# Fitting a minibinder to a Marinobacter coiled coil

An arginine stands on one helix of this site, with an alanine and a methionine further along and acidic side chains on the neighbouring helix. The target is a coiled coil domain-containing protein from Marinobacter, possibly just one domain of it, and the binder is a 63-residue miniprotein.

Target sequence: MSLKESLQHKLETQTDHWSKQVESLRAQAEEKMAKAKDEQSEAEVQREFSEKIQAVEAQIDTAKDKLNEVKDSSADQLDSLKQRIDDWLPGKN

Starting binder: SNFDFDIDDMDKQELLQLITELAFASGGRRYREFWRLYDELRDAPPSEWRRIARAARRLRAAA

Backbone model:
């Protein structure tokens, strides 16, 4: 597997993980909305989960931008790009 | 729930926020459909935003 292919795979794997996290957050919000007792409780669920979902989606957007950067890069750019991607990606969380 | 559907004057972030609010207001079955439209708009070039926003308006109106 080339360095370019390795970086693409790493970014695609992280994007998939975050996409599953967004799906989970959307499902959790749906469940809490169904159990909400009043409009105040519904508004609290909407605000909390909209903020959480938006935060993860921003990371997905960044990953997709970096994926495009990898796809467009030349071989001599890849070592620097690898370092920036590795520094940006979450650690072992 | 007083959404103004004047989509011709809205930028991408306003359109995404509108669809988010529609998803939460939908109360169940249409919830996931609104999120599919959100994701489609988010990935779409500007030439597609009006079409997708109109689809969201139609989905809301089908109630």
């Amino acid at each position: 597997m080339s360095l370019k292919e390795s970086l693409q795979h790493k970014l695609e794997t992280q994007t998939d993980h975050w996409s599953k996290q967004v799906e989970s957050l959307r499902a959790q919000a749906e469940e809490k909305m169904a159990k909400a007792k009043d409009e105040q409780s519904e508004a609290e669920v909407q605000r909390e989960f909209s903020e959480k979902i938006q935060a993860v989606e921003a990371q997905i957007d960044t990953a997709k931008d970096k994926l495009n950067e990898v796809k467009d890069s030349s071989a001599d750019q890849l070592d620097s790009l690898k370092q920036r991607i590795d520094d940006w990606l979450p650690g072992k969380n | 729930s007083n959404f103004d559907f004047d989509i011709d004057d809205m930028d991408k972030q306003e359109l995404l926020q509108l669809i988010t609010e529609l998803a939460f207001a939908s109360g169940g079955r249409r919830y996931r459909e609104f999120w599919r439209l959100y994701d489609e708009l988010r990935d779409a070039p500007p030439s597609e935003w009006r079409r997708i926003a109109r689809a969201a308006r139609r989905l809301r109106a089908a109630a």

All structures and binding effects here, however plausible, are computed rather than measured. Every substitution is in the binder, and each step is compared with the running best, initially the starting design.

## The central helices

Q: Step 1. Binder Phe24, on helix 2, rests against target Ala29, Met33 and Gln46, while Asp39, on helix 3, forms a salt bridge with target Arg26 near Glu57. Is binding impaired by Phe24His and Asp39Arg?

A: Yes, severely, in the prediction. No reliable complex emerges. A more polar ring and an arginine facing another arginine could each contribute.

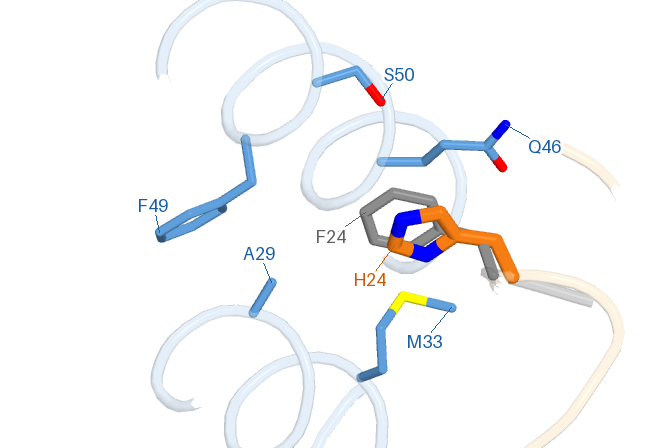
Phe24His overlaid near target Ala29, Met33 and Gln46, with the old side chain gray, the new one orange and target residues blue. Dashes in these pictures mark polar contacts in a single prediction; the discussion ignores those that don't recur across predictions.

Q: Step 2. Binder Thr20 grazes target Ser50, one turn from Phe24. Would binding be better or worse after Thr20Glu and Phe24Tyr?

A: Much worse, the prediction says, and the binder's placement becomes uncertain. The added hydroxyl or the new charge may fit poorly.

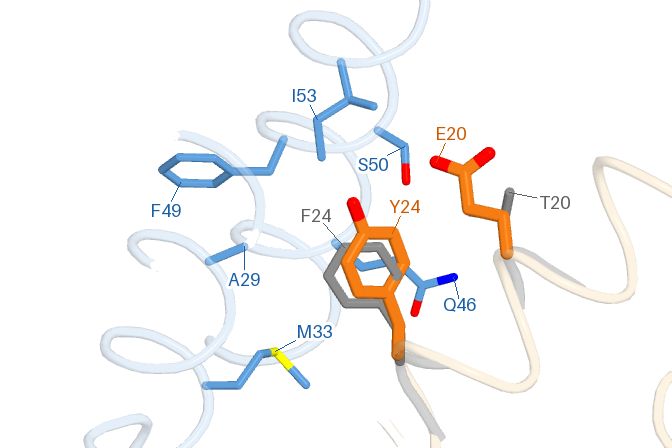
Phe24Tyr and Thr20Glu overlaid near target Met33, Gln46 and Ser50.

Q: Step 3. Binder Thr20 and Glu21 brush target Ser50 and Gln46, Asp39 pairs with Arg26, and Arg42 lies against Glu57. Would Thr20Gln, Glu21Asp, Asp39Glu and Arg42Glu count as affinity-maturing?

A: No, predicted affinity erodes sharply, with no dependable docking. Placing glutamate near target Glu57 and Asp61 is one suspect among the four substitutions.

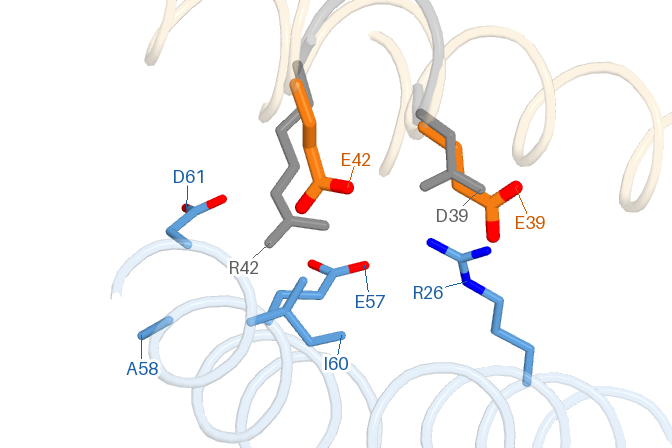
Arg42Glu and Asp39Glu overlaid near target Arg26, Glu57 and Asp61.

## Around the rim

Q: Step 4. Binder Gln13, on helix 2, and Arg29, on helix 3, make no lasting target contact. Do Gln13Glu and Arg29Pro give better affinity than the running best has?

A: No, computed affinity is about equal. Neither newcomer engages the target, though binder Asp39 now sits near the like charge of target Glu23. The pair is not kept.

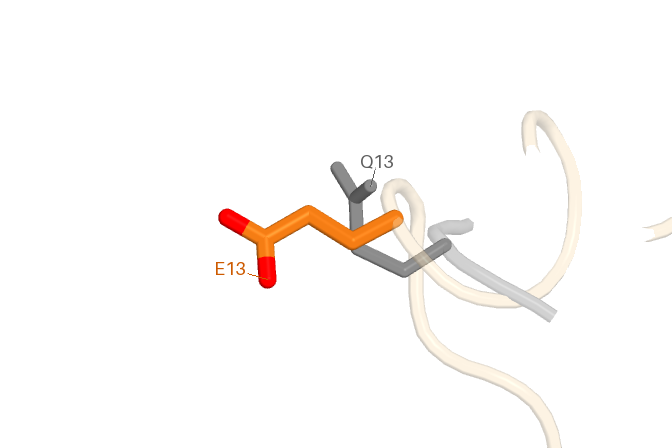
Gln13Glu, with no target residue close enough to draw.

Q: Step 5. Binder Phe5, on helix 1, also sits off the interface. Is Phe5Arg with Gln13Glu worth it?

A: Probably, yes. A gain in binding is predicted, and this becomes the running best. Neither residue holds on to the target, and binder Arg42 stops resting on Glu57, so the contacts leave the gain unexplained.

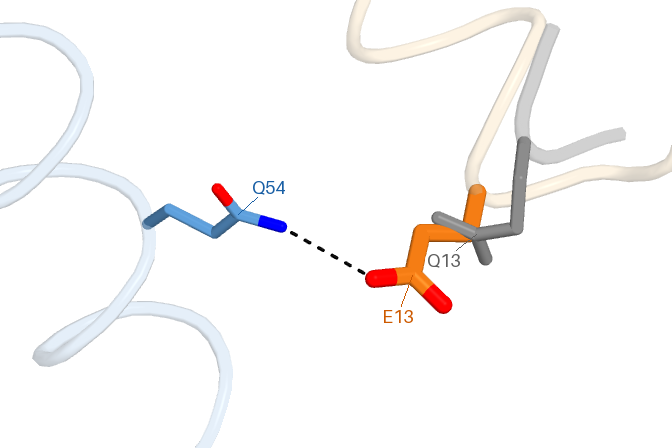
Gln13Glu with target Gln54.

## The aromatic face and its neighbours

Q: Step 6. Binder Phe24 now nestles among target Ala29, Met33, Gln46 and Phe49. Is binding impaired by Phe24Asn alone?

A: Yes, predicted binding is badly impaired, and no clear arrangement survives. This largely greasy patch between the target's helices probably needs a broad nonpolar ring, which small, polar asparagine lacks.

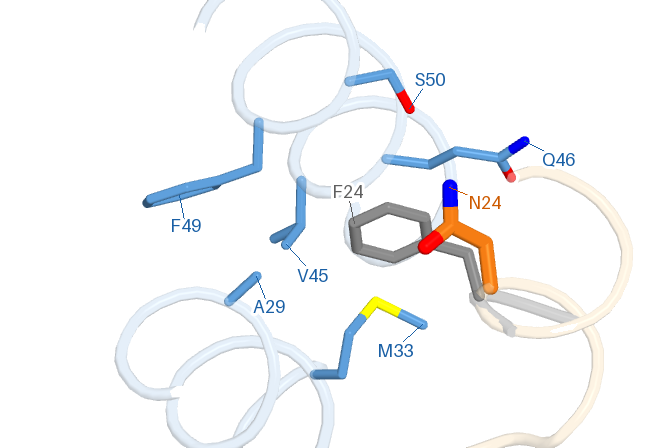
Phe24Asn overlaid near target Ala29, Met33, Gln46 and Phe49.

Q: Step 7. Binder Asp39 still pairs with target Arg26. Would binding be better or worse after Asp39Tyr?

A: Far worse, as modelled, with no trustworthy fit. Tyrosine adds bulk and cannot form the salt bridge. Since the earlier glutamate variant also fared badly, albeit with other substitutions, length may matter alongside charge.

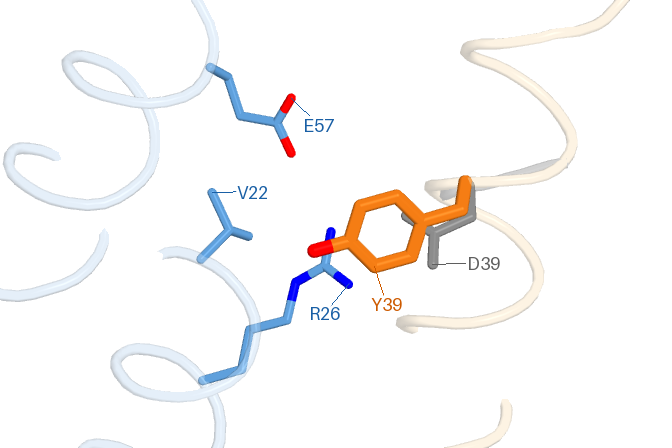
Asp39Tyr overlaid near target Val22, Arg26 and Glu57.

Q: Step 8. Binder Phe24 covers the Met33 patch. Tyr31, on helix 3, hydrogen-bonds to the backbone of target Arg26 and leans on Arg26 and Glu30. Would Phe24Leu with Tyr31Asn mature affinity?

A: No, computed affinity drops steeply and the docking is unresolved. Two rings vanish together, so neither can take the blame alone.

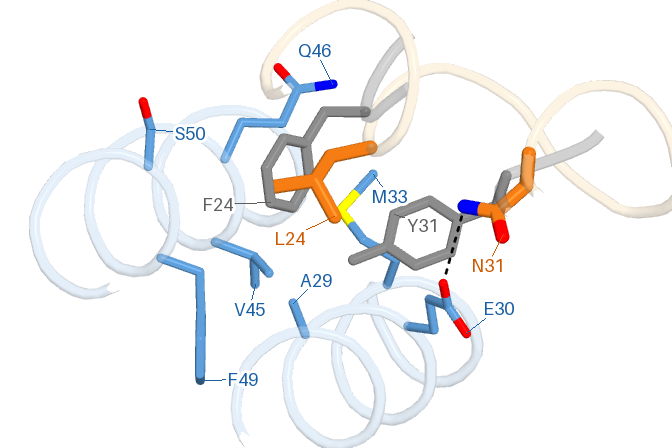
Phe24Leu and Tyr31Asn with target Ala29, Glu30, Met33 and Phe49.

Q: Step 9. Binder Tyr38 lies against target Glu57, across the site from Phe24 and its Met33 patch. Do Phe24Leu and Tyr38Ile improve on the running best's affinity?

A: No, much poorer affinity is predicted, again without a settled complex. Greasiness alone may not replace a flat ring, though these substitutions are not separated.

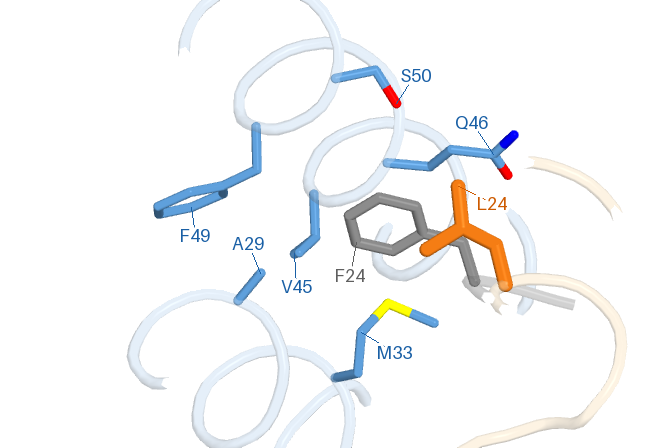
Phe24Leu overlaid near target Ala29, Met33 and Phe49.

## Helix 4 and the helix 3 surface

Q: Step 10. Binder Arg50, on helix 4, has no stable partner on the target. Is Arg50Pro worth making?

A: Probably, since predicted binding rises, and it is carried forward. Proline stays off the target, but binder Tyr38 gains a hydrogen bond to Glu57, while Arg42 settles against Glu57, pairs with Asp61 and leaves Arg26's like charge behind. Binder Arg32 loses a salt bridge to Glu30, and Trp35 loses touch with Ile53. Proline's rigidity may indirectly adjust how helix 3 sits.

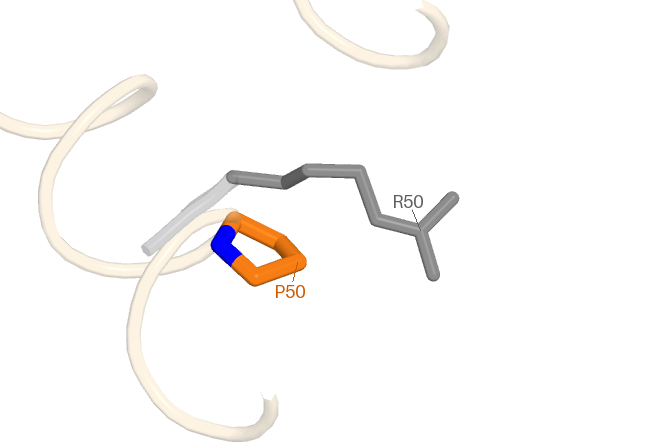
Arg50Pro, with no target residue within drawing range.

Q: Step 11. Binder Tyr31 bonds to target Arg26's backbone and rests on Arg26 and Glu30. Is binding impaired by Tyr31Asn alone?

A: Yes, heavily, according to the prediction, which finds no convincing placement. Asparagine can hydrogen-bond but is probably too short to reach the same backbone.

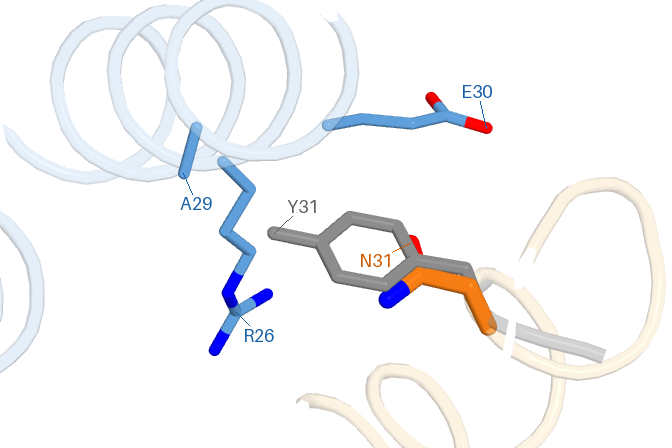
Tyr31Asn overlaid near target Arg26, Ala29 and Glu30.

Q: Step 12. Binder Arg42 touches target Glu57 and pairs with Asp61, near the like-charged Lys64. Would binding be better or worse after Arg42Leu?

A: Much worse, by computation. Leucine makes no lasting contact and the binder shifts. Its Thr20 now bonds to Glu57 and Phe24 presses on Phe49 and Ser50, while Tyr31 stops leaning on Arg26. This acidic patch seems to want a long, positive side chain.

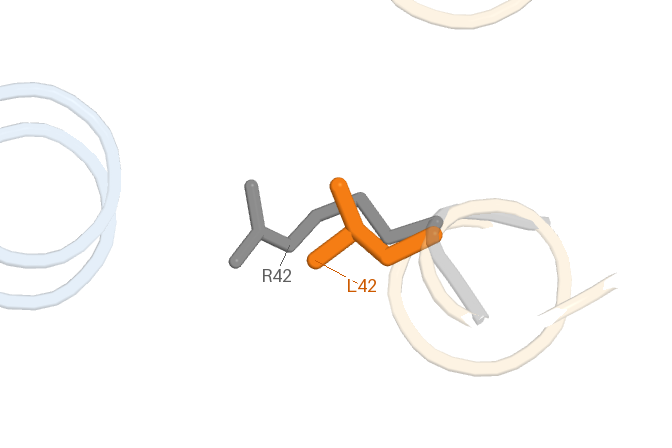
Arg42Leu, with the old binder overlaid on the new pose and no target residue close enough to draw.

Q: Step 13. Binder Glu21 and Arg32 skim target Gln46 and Glu30, Trp35 rests on Arg26, and Arg42 pairs with Asp61. Would Glu21Tyr, Arg32Thr, Trp35Asp and Arg42Trp be affinity-maturing?

A: No, modelled affinity falls a long way and the binding mode is unclear. Losing Arg42's charge fits the previous step, and removing Trp35's ring may add to the cost.

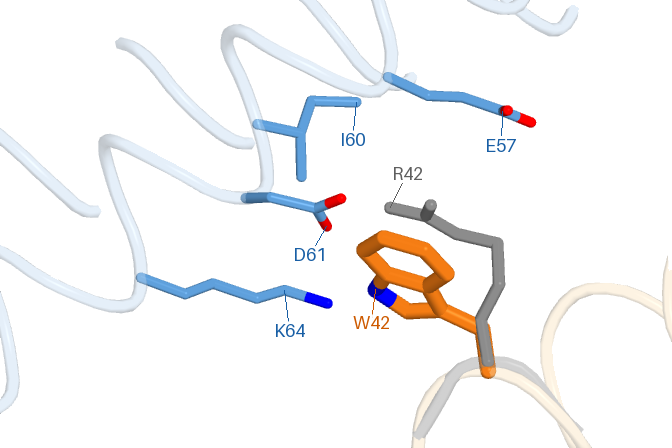
Arg42Trp overlaid near target Glu57, Ile60, Asp61 and Lys64.

Q: Step 14. Binder Tyr31 offers target Arg26 both a ring and a hydrogen bond. Does Tyr31Phe give better affinity than the running best has?

A: No, predicted affinity is far poorer. The ring now lies on Ala29 and Glu30, without the backbone bond. The binder shifts, losing Tyr38's bond to Glu57 and Arg42's hold on Glu57 and Asp61. The hydroxyl apparently helps align the whole helix.

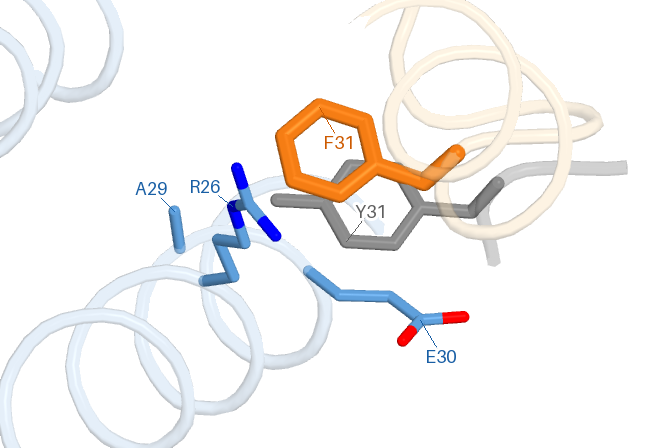
Tyr31Phe with target Arg26, Ala29 and Glu30.

## The edges of the site

Q: Step 15. Binder Glu21 brushes target Gln46, Tyr31 bonds to Arg26, Asp43 forms a salt bridge with Lys64, and Ala55, on helix 4, is off the interface. Are Glu21Gln, Tyr31Asn, Asp43Ala and Ala55Arg worth it?

A: Probably not, as binding is predicted to plunge, leaving no credible complex. Tyr31Asn did as much alone and could account for this.

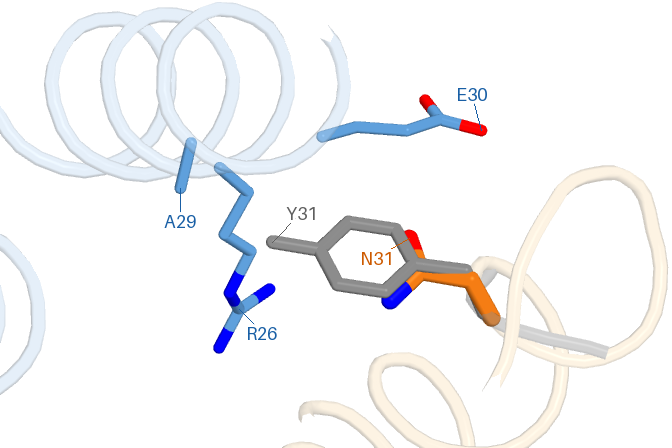
Tyr31Asn overlaid beside target Arg26, Ala29 and Glu30.

Q: Step 16. Binder Asp43 pairs with target Lys64, while Asp9 (helix 1), Leu37 (helix 3) and Ala55 lack steady target contacts. Is binding impaired by Asp9Arg, Leu37Ile, Asp43Ala and Ala55Arg?

A: Not at all. Predicted binding is enhanced, and all four join the running best. None holds the target directly, but binder Trp35 regains contact with Ile53. The Lys64 salt bridge is dispensable here, though no single substitution can be credited.

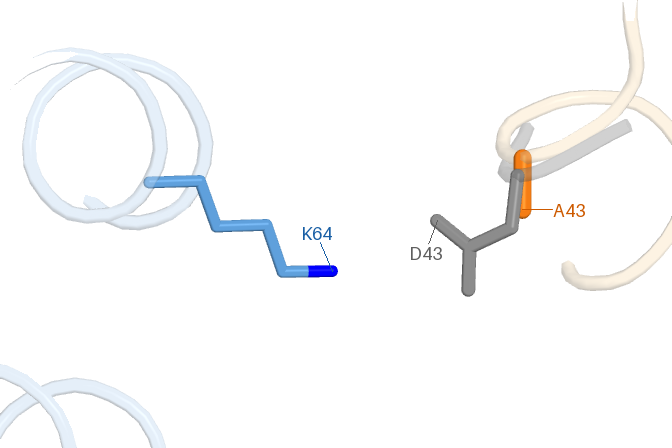
Asp43Ala with target Lys64.

Q: Step 17. Binder Asp11 sits in a loop off the interface, Glu21 grazes target Gln46, Tyr31 bonds to Arg26, and Tyr38 bonds to Glu57. Would binding be better or worse after Asp11Ser, Glu21Gln, Tyr31Phe and Tyr38Arg?

A: Far worse, in the model. Ser11 stays clear and Gln21 still grazes Gln46. Arg38 forms a salt bridge with Glu57 and Phe24 picks up Val45, but Phe31 lies on Ala29 and Glu30, and both it and Asp39 lose their bonds to Arg26. The new contacts apparently cannot compensate.

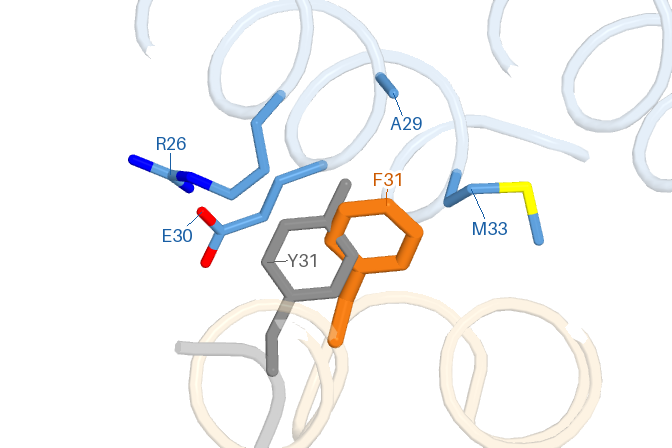
Tyr31Phe with target Arg26, Ala29, Glu30 and Met33.

## What this target wants

The best design comes from step 16 and is predicted to bind far better than the start. It carries Phe5Arg, Asp9Arg, Gln13Glu, Leu37Ile, Asp43Ala, Arg50Pro and Ala55Arg.

Final binder: SNFDRDIDRMDKEELLQLITELAFASGGRRYREFWRIYDELRAAPPSEWPRIARRARRLRAAA

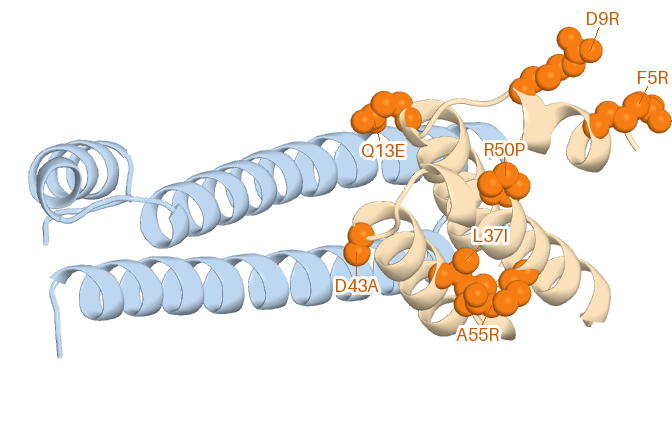
The final complex, with the target pale blue, the binder pale orange and side chains that differ from the start as orange spheres.

The predictions favor phenylalanine at binder position 24, against target Ala29, Met33 and Gln46. Around target Arg26, they favor Tyr31 for its backbone hydrogen bond and Asp39 for its salt bridge. At target Glu57 and Asp61, they favor the long, positive Arg42. Binder Trp35, on Arg26 and Ile53, and Tyr38, bonded to Glu57, complete the interface, though neither is ever varied alone.

They disfavor shrinking the ring at 24 or making it polar, dropping the hydroxyl at 31, and removing the charges at 39 or 42. Every predicted gain leaves these six residues in place and changes positions around or behind them.